# Substitutions in a minibinder against a glycoside hydrolase family 31 domain

The target was a glycoside hydrolase family 31 TIM barrel domain-containing protein from unclassified Rotaria, possibly a single domain of it.

Target sequence: MFNDYISHNIQFGIINIDSTWATNFNTFIFDPIKFPTIRNMLDGFRKKNIHIVLWMTSMINIDSPNYQYAQDHGYLFNKTIKWWHGPGRLLNYFNVEAVNWWHSQIERLIDDVGPIHAFKV

Starting binder, 70 residues: DDEDLTEEEAREKAARLRRRLAALSRRLAAGEDTRAVRHALFPVAMALQNFLILNFGIQDVPEVVLYWER

A model of the two together, with the target as the first chain:
């Protein structure tokens, strides 16, 4: 049951940009050092009918520049989780205001870099 | 939320979230690929992932691909 809806094979014509594409977890800002021409790169894939998939978590690392805002607004669960990229807290997807804020950052990302087909989470 | 749940309560809450996700996924698979179904599926899947990570640890939560509906 748990694995039935979660895993699926990525089909031909998809590029998955993994793990550390953003400046921190989770700013939703492509690292300009790693990706100096990100919009042009992604537009190139889109012209070839290659769908863009980004890796994402609902984790906000404590050292991320948007952590304090999320913490101050009560958007995060109170549990600090030590994961492979250091300590962070999960965005509370049961809090509608937190979700609206999080999704607004995804919409800004799309404005900056063009359509994103899906997120691998 | 940050509730202290018994193991049974945690399993029941996870089962409810899984049923919601399965119902939405069945609608999508049956050809109801609408903005409303995709819009509902994303936050339900993420809430389930929240719950599983908090209760069972991040290592045991499989990754999913969630389509974005604008």
């Amino acid at each position: 049951m748990f694995n039935d809806y979660i895993s699926h094979n990525i089909q031909f014509g998809i590029i998955n940009i993994d793990s550390t594409w953003a400046t921190n977890f989770n700013t939703f800002i492509f690292d300009p050092i790693k990706f100096p021409t990100i919009r042009n790169m992604l537009d190139g894939f889109r012209k070839k009918n290659i769908h863009i998939v980004l890796w994402m978590t609902s984790m906000i690392n404590i050292d991320s520049p948007n952590y304090q805002y999320a913490q101050d607004h009560g958007y995060l669960f109170n549990k600090t989780i030590k994961w492979w990229h250091g300590p962070g807290r999960l965005l509370n997807y049961f809090n509608v205001e937190a979700v609206n804020w999080w999704h607004s950052q995804i919409e800004r990302l799309i404005d900056d870099v063009g359509p994103i087909h899906a997120f691998k989470v | 939320d940050d509730e202290d749940l018994t193991e049974e309560e945690a399993r029941e809450k996870a089962a409810r979230l899984r049923r919601r996700l399965a119902a939405l996924s069945r609608r999508l698979a049956a050809g109801e690929d609408t903005r409303a179904v995709r819009h509902a599926l994303f936050p339900v899947a993420m809430a389930l992932q929240n719950f599983l990570i908090l209760n069972f640890g991040i290592q045991d939560v499989p990754e999913v691909v969630l389509y974005w509906e604008r």

The binder's second helix lay across target M56, S58, F77, L90, Y93 and F94. Its short strand paired with the target strand ending at V121, and its tail met the target helix bearing E107, I110 and D111.

All structures and binding effects described here came from computational prediction, not laboratory measurement. Every substitution was made in the binder, and each round was compared with the running best, initially the starting design.

## Round 1: V65->A + L66->F

In the binder strand, V65 rested against target K120, while L66 packed on V121 and made a backbone hydrogen bond to F119. Predicted binding was reduced. A65 only grazed F119, and F66 kept the V121 contact but lost the hydrogen bond, suggesting poorer strand pairing.

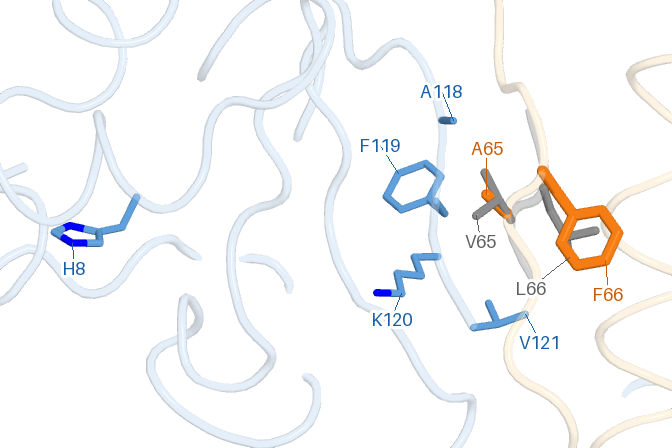
L66->F and V65->A near target F119, K120 and V121, with old side chains gray, new ones orange and target residues blue. Throughout, dashed lines are the polar contacts of just the one model drawn; a bond that most other predictions lack is treated as absent in the text.

## Round 2: N50->S + V61->P

N50, in the second helix, packed on target F77 and hydrogen-bonded to S58 and the backbone of L91 and Y93. Loop residue V61 had no stable contact. The variant scored below the running best. S50 retained only the S58 bond, and P61 stayed off the target. Either the shorter side chain or a stiffer loop could have been responsible.

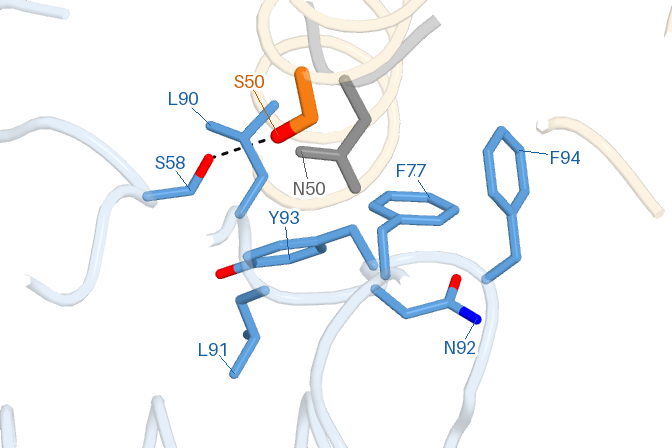
N50->S beside target S58, F77, L91 and Y93.

## Round 3: L21->I + I58->E + P62->F

L21, in the first helix, made no lasting target contact. In the loop, I58 packed on target W83 and P62 skimmed V121. Predicted binding was essentially unchanged, and the starting design was kept. I21 and F62 behaved like their predecessors, while E58 left W83, suggesting that this peripheral contact was dispensable.

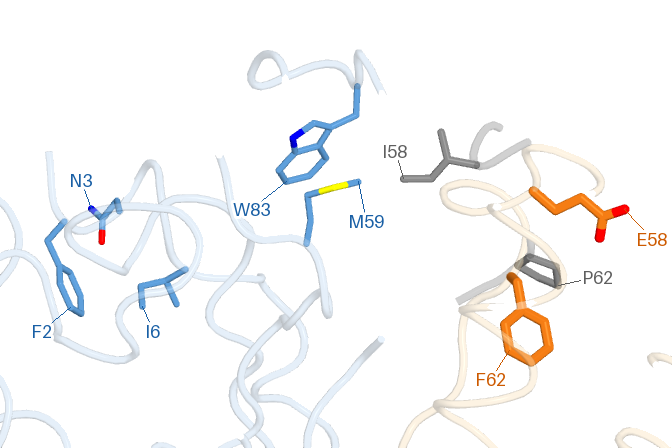
P62->F and I58->E with target F2, I6, M59 and W83.

## Round 4: D2->Q + N50->H

D2, near the binder's N terminus, brushed target F77, and N50 bonded to S58, L91 and Y93. The predicted effect was strongly negative. No reliable binding pose emerged, so new contacts could not be assigned. A rigid histidine ring may have fitted poorly among the partners of N50, though neither substitution was tested alone.

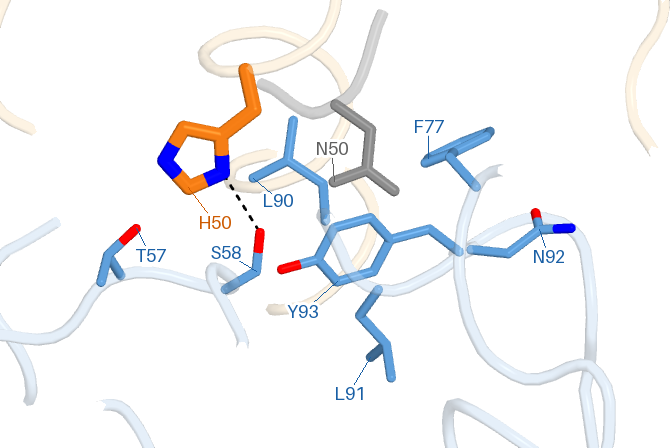
N50->H among target S58, F77, L91 and Y93.

## Round 5: D2->E + S25->E + V65->I

D2 lightly touched target F77, S25 in the first helix had no steady partner, and V65 packed on K120. Predicted affinity increased, and all three substitutions entered the running best.

E2 packed on target F77 and F94, while the neighbouring binder E3 gained packing on F77 and hydrogen bonds to the backbone of N78 and K79. I65 stayed on K120, and E25 remained away from the target. A better anchored N terminus may have outweighed the loss of the contacts N50 had made with F77 and Y93.

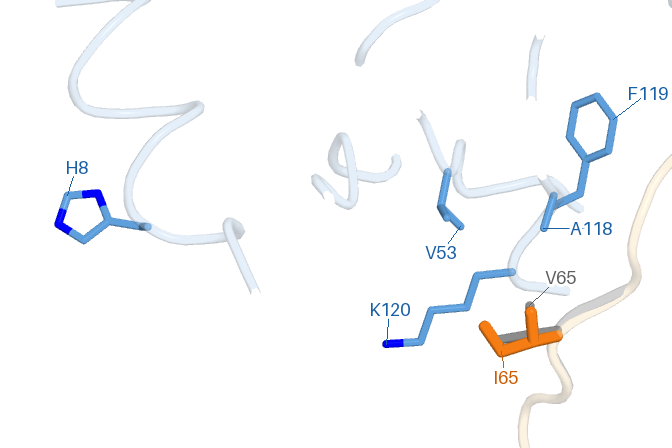
V65->I beside target A118, F119 and K120.

## Round 6: E3->Q + F42->S + W68->A

E3 held the target loop from F77 to K79. F42, in the second helix, packed on target H103, I106 and F119. Tail residue W68 shared those partners, packed on I110, and hydrogen-bonded to E107 and the H117 backbone. This design scored far below the running best. Its pose could not be modelled with confidence. Removing both aromatic side chains probably stripped the cover from a largely hydrophobic patch, although Q3 may have contributed.

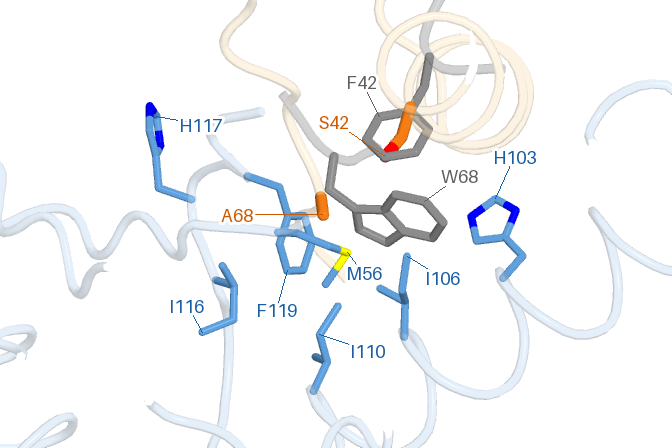
W68->A and F42->S near target H103, I106, I110 and F119.

## Round 7: E3->F + V64->L

E3 hydrogen-bonded to the backbone of target N78 and K79, and strand residue V64 paired with the V121 backbone. Predicted binding was weaker. L64 preserved the pairing, but F3 traded the hydrogen bonds for packing on F77 and F94, and binder E2 lost F94. Aromatic contact was apparently a poor replacement for a polar anchor.

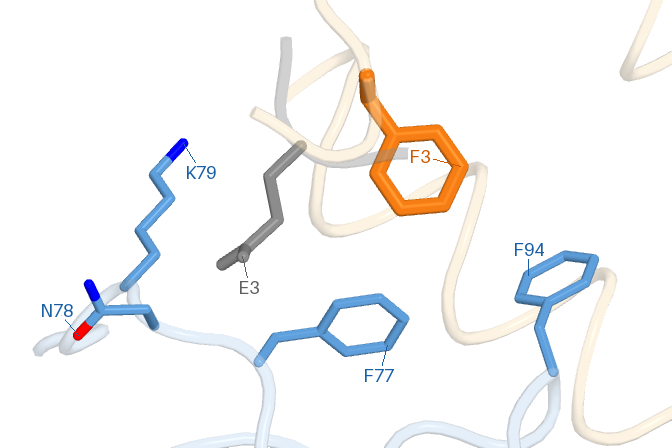
E3->F near target F77, N78, K79 and F94.

## Round 8: I58->E + R70->I

I58 lay against target W83, and the C-terminal R70 packed on I110 and formed salt bridges with E107 and D111. Predicted affinity decreased. E58 made only glancing contact with W83 and W84, and I70 had no stable partner. Since E58 had been tolerated in round 3, losing the positive charge opposite the acidic helix was the likelier cause.

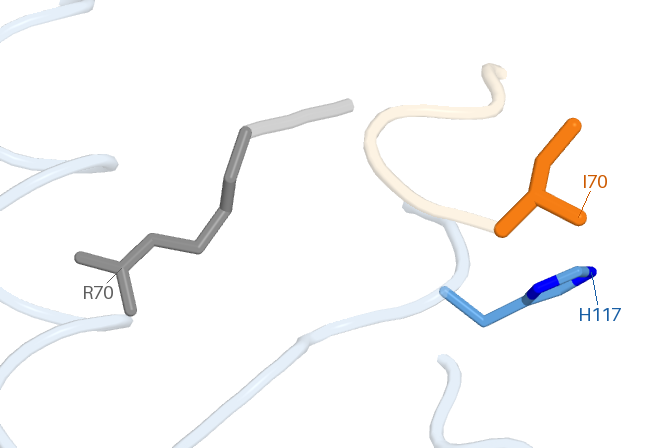
R70->I near target H117, with the old binder overlaid on the new pose.

## Round 9: E2->S + E3->Y + L66->R

E2 packed on target F77 and F94, E3 bonded to N78 and K79, and L66 paired with F119 while packing on V121. Predicted binding was greatly reduced. S2 scarcely reached F77, Y3 kept only the N78 bond, and R66 gave up both partners for faint contact with H117 and A118. The N terminus and the strand seemed to have loosened together.

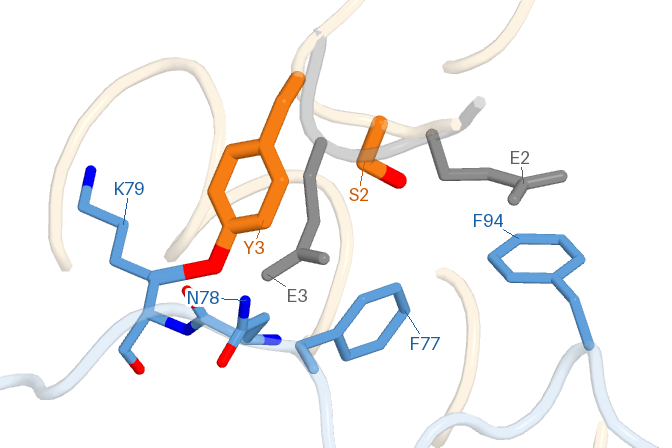
E3->Y and E2->S beside target F77, N78, K79 and F94.

## Round 10: E3->Y + L66->K

E3 gripped the backbone of target N78 and K79, and the L66 side chain sat against V121. The variant scored far below the running best. Y3 packed on F77 and K79 without hydrogen bonding. K66 maintained the backbone bond to F119 but lost V121, suggesting that a charged side chain suited this nonpolar spot poorly, though Y3 could also have been costly.

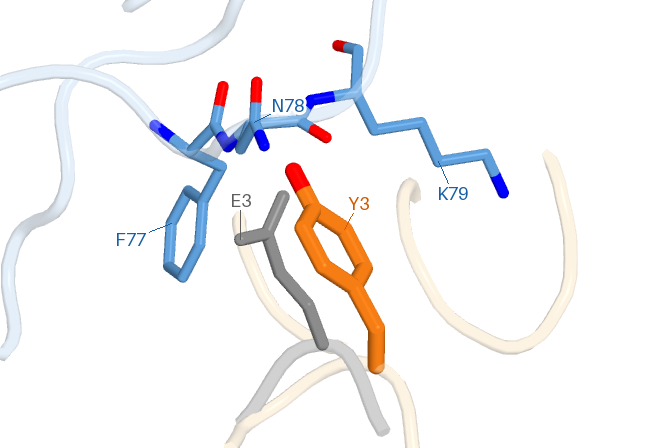
E3->Y against target F77, N78 and K79.

## Round 11: N50->Q + V64->Q

N50 bonded to target S58 and the L91 backbone, while V64 paired with V121. The predicted effect was negative. Q50 kept those bonds and added contacts with L90 and Y93, and Q64 stayed paired. Binder E63 lost its hold on target W55 and V121, but the contacts offered no clear explanation.

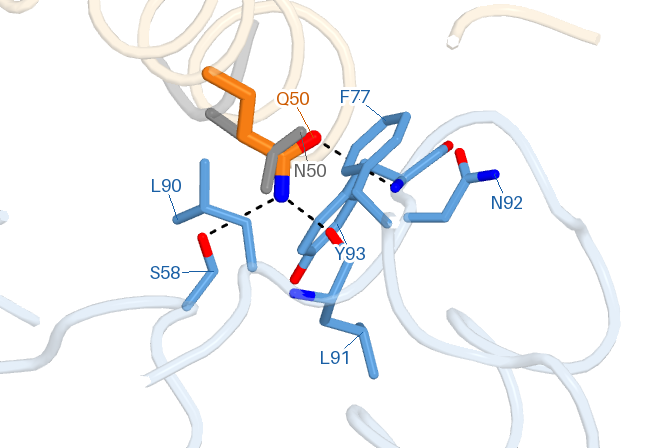
N50->Q among target S58, L90, L91 and Y93.

## Round 12: E2->D + A47->S

E2 lay on target F77 and F94, and A47, in the second helix, also packed on F94. Predicted affinity decreased sharply. D2 lost contact with the target, binder E3 lost its bond to K79, and S47 remained on F94. Aspartate may have been too short to seat the N terminus, and a hydroxyl beside the F94 ring may have added a penalty.

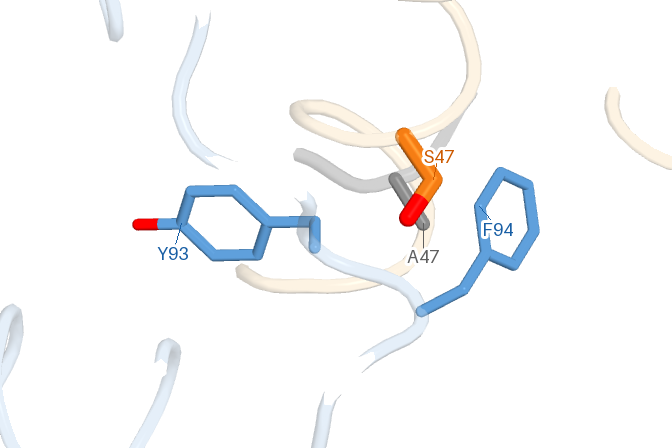
A47->S beside target Y93 and F94.

## Round 13: K13->R + L66->Y

K13, in the first helix, packed on target F94, while L66 contacted F119 and V121. Predicted binding was weaker. R13 hardly touched F94. Y66 held the F119 backbone bond but lost V121, and binder F42 and M46 lost F119 and M56, respectively. The bulky ring may have disturbed packing between the binder's strand and helix.

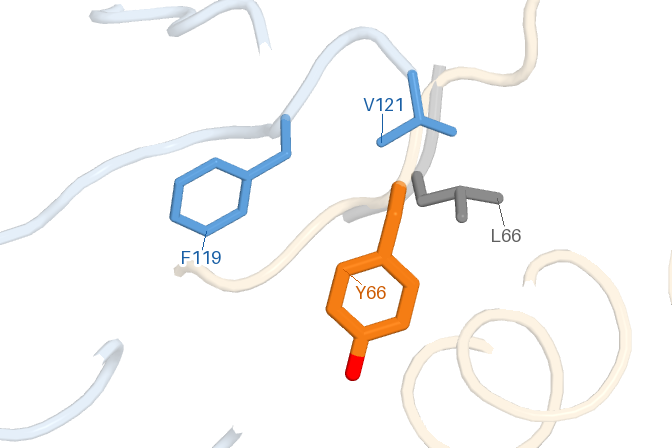
L66->Y next to target F119 and V121.

## Round 14: P43->R + N50->S

In the second helix, P43 just reached target Y93 and H103, and N50 bonded to S58 and L91. This pair scored above the running best, and both substitutions were carried forward.

R43 packed on target V99, S50 kept the S58 bond, and binder M46 regained packing on S58. Replacing proline may have steadied the helix while providing longer reach. S50 had also appeared in the lower-scoring round 2 variant, so its own value remained uncertain.

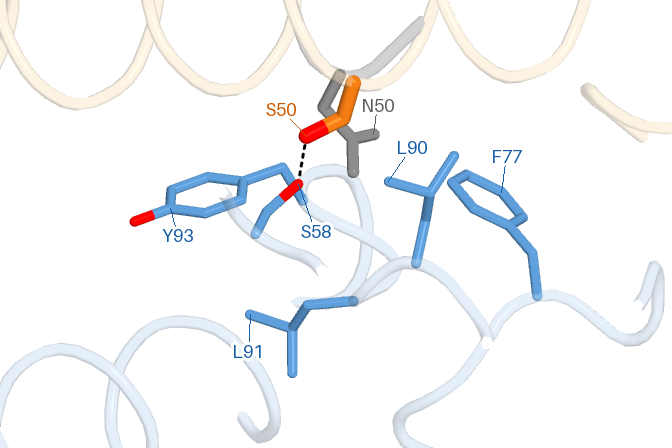
N50->S with target S58, L90, L91 and Y93.

## Round 15: A47->Q + V64->R

A47 packed on target F94, and V64 made a backbone hydrogen bond to V121. Predicted binding was improved, and both substitutions joined the running best.

Q47 packed on Y93 and F94 and hydrogen-bonded to the Y93 backbone, while R64 preserved the strand pairing. Glutamine can lay its methylene groups against rings while its amide reaches a polar partner. That plausibly explained the gain, although R64 could have shared in it.

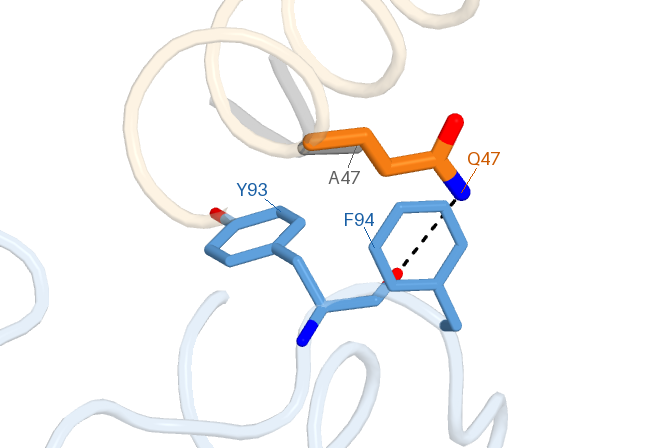
A47->Q against target Y93 and F94.

## Round 16: Q49->R + I53->F

In the second helix, Q49 packed on target V121 and bonded to its backbone, and I53 packed on L90. Predicted affinity stayed about level, so neither substitution was kept. F53 reached M59 and I81 as well as L90, but R49 lost the hydrogen bond, and binder L54 and I58 lost L90 and W83, respectively. Gains and losses may have cancelled.

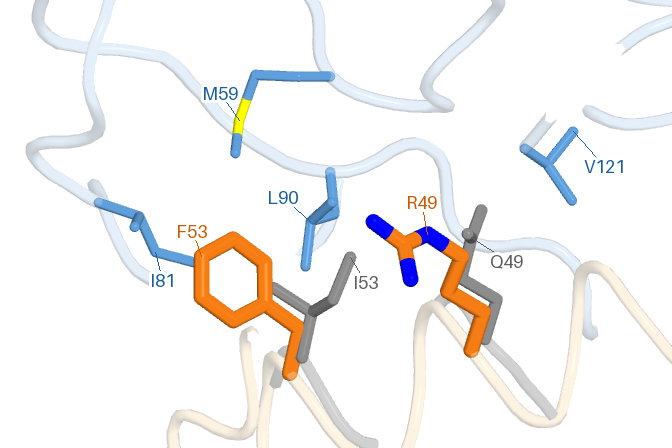
I53->F and Q49->R near target M59, I81, L90 and V121.

## Round 17: F51->H + R64->H + R70->Y

F51, in the second helix, packed on target F94. R64 paired with V121, and R70 formed salt bridges with E107 and D111. The predicted effect was negative. H64 stayed paired, but H51 only brushed F94, and Y70 had no steady contact. Losing aromatic packing and charge pairing probably accounted for the decline.

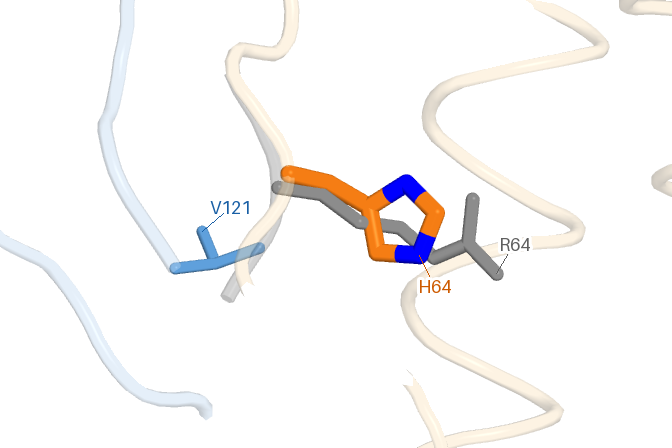
R64->H beside target V121.

## Round 18: K13->R + Q47->H

K13 and Q47 both packed on target F94, and Q47 also packed on Y93 and bonded to its backbone. Predicted binding was much weaker. Both new residues kept the packing, but H47 lacked the hydrogen bond. Binder E2, L17 and L54 lost F77, F94 and L90, respectively, hinting that the bulkier pair had crowded this region.

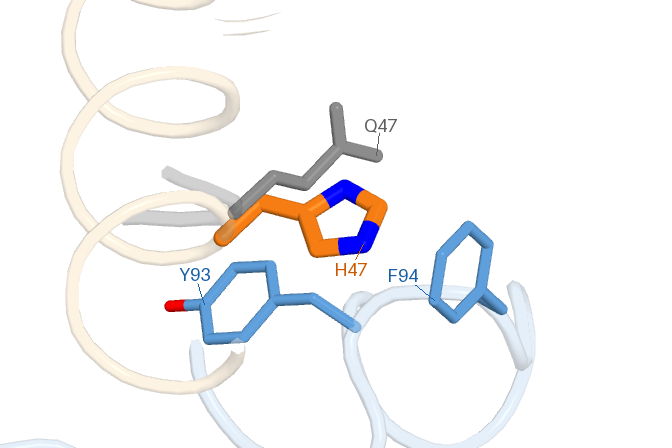
Q47->H next to target Y93 and F94.

## Round 19: F42->H + E63->D

F42 packed on target M56, I106 and F119, and loop residue E63 formed a salt bridge with K120. The variant scored below the running best. D63 preserved the salt bridge, whereas H42 touched only F119, and binder S50 lost its bond to S58. The smaller, more polar ring probably covered the hydrophobic patch less well.

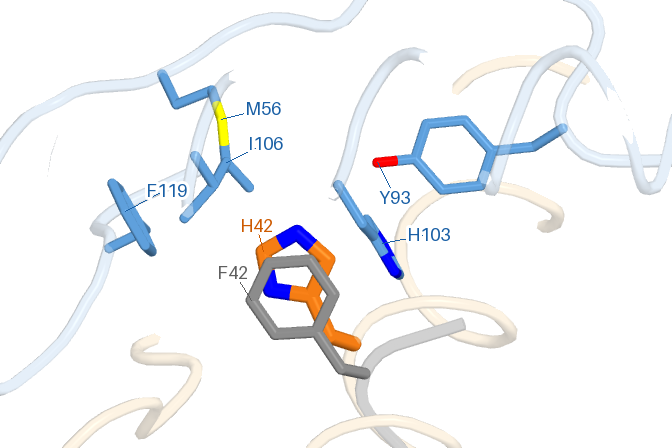
F42->H near target M56, I106 and F119.

## The final design

Final sequence: DEEDLTEEEAREKAARLRRRLAALERRLAAGEDTRAVRHALFRVAMQLQSFLILNFGIQDVPERILYWER

The best design overall came from round 15 and carried D2->E + S25->E + P43->R + A47->Q + N50->S + V64->R + V65->I. Its predicted binding was far stronger than that of the starting design, and its interface was modelled with confidence.

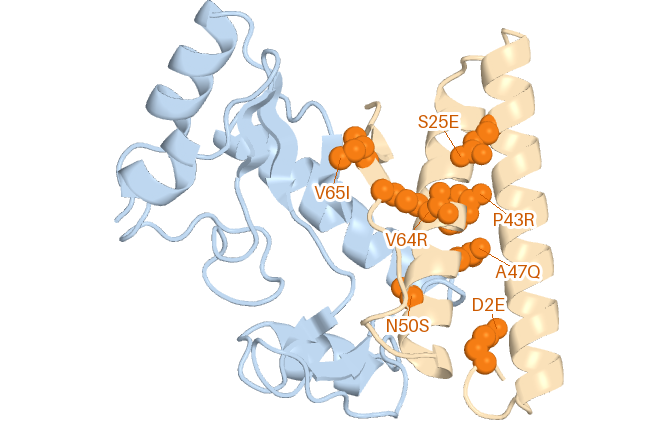
The final complex, with the target pale blue, the binder pale orange and side chains that differ from the start shown as orange spheres.

## What the predictions favored

Because substitutions were always tested in groups, these preferences are inferences. The predictions favored large hydrophobic side chains at binder F42 and W68, over the target patch around I106 and F119. They also favored leucine at binder position 66, against target V121: every variant with an aromatic or basic residue there scored lower. Neighbouring position 64 paired through its backbone with every side chain tried.

Around target F77, Y93 and F94, the predictions favored flexible polar side chains with enough reach: glutamate at binder positions 2 and 3, and glutamine at 47. Binder K13, L17 and F51 supplied further packing on F94. Asparagine or serine at binder position 50 served to hydrogen-bond to target S58. Arginine at 43, in place of proline, accompanied a predicted gain, and arginine at 70 complemented target E107 and D111.

The changes to avoid were shorter side chains at binder position 2, aromatic ones at 3, arginine at 13, histidine at 42, 47, 50 or 51, and loss of the positive charge at 70. Extra contacts alone did not ensure stronger predicted binding, which tended to be best when the hydrophobic core and its surrounding polar anchors stayed intact together.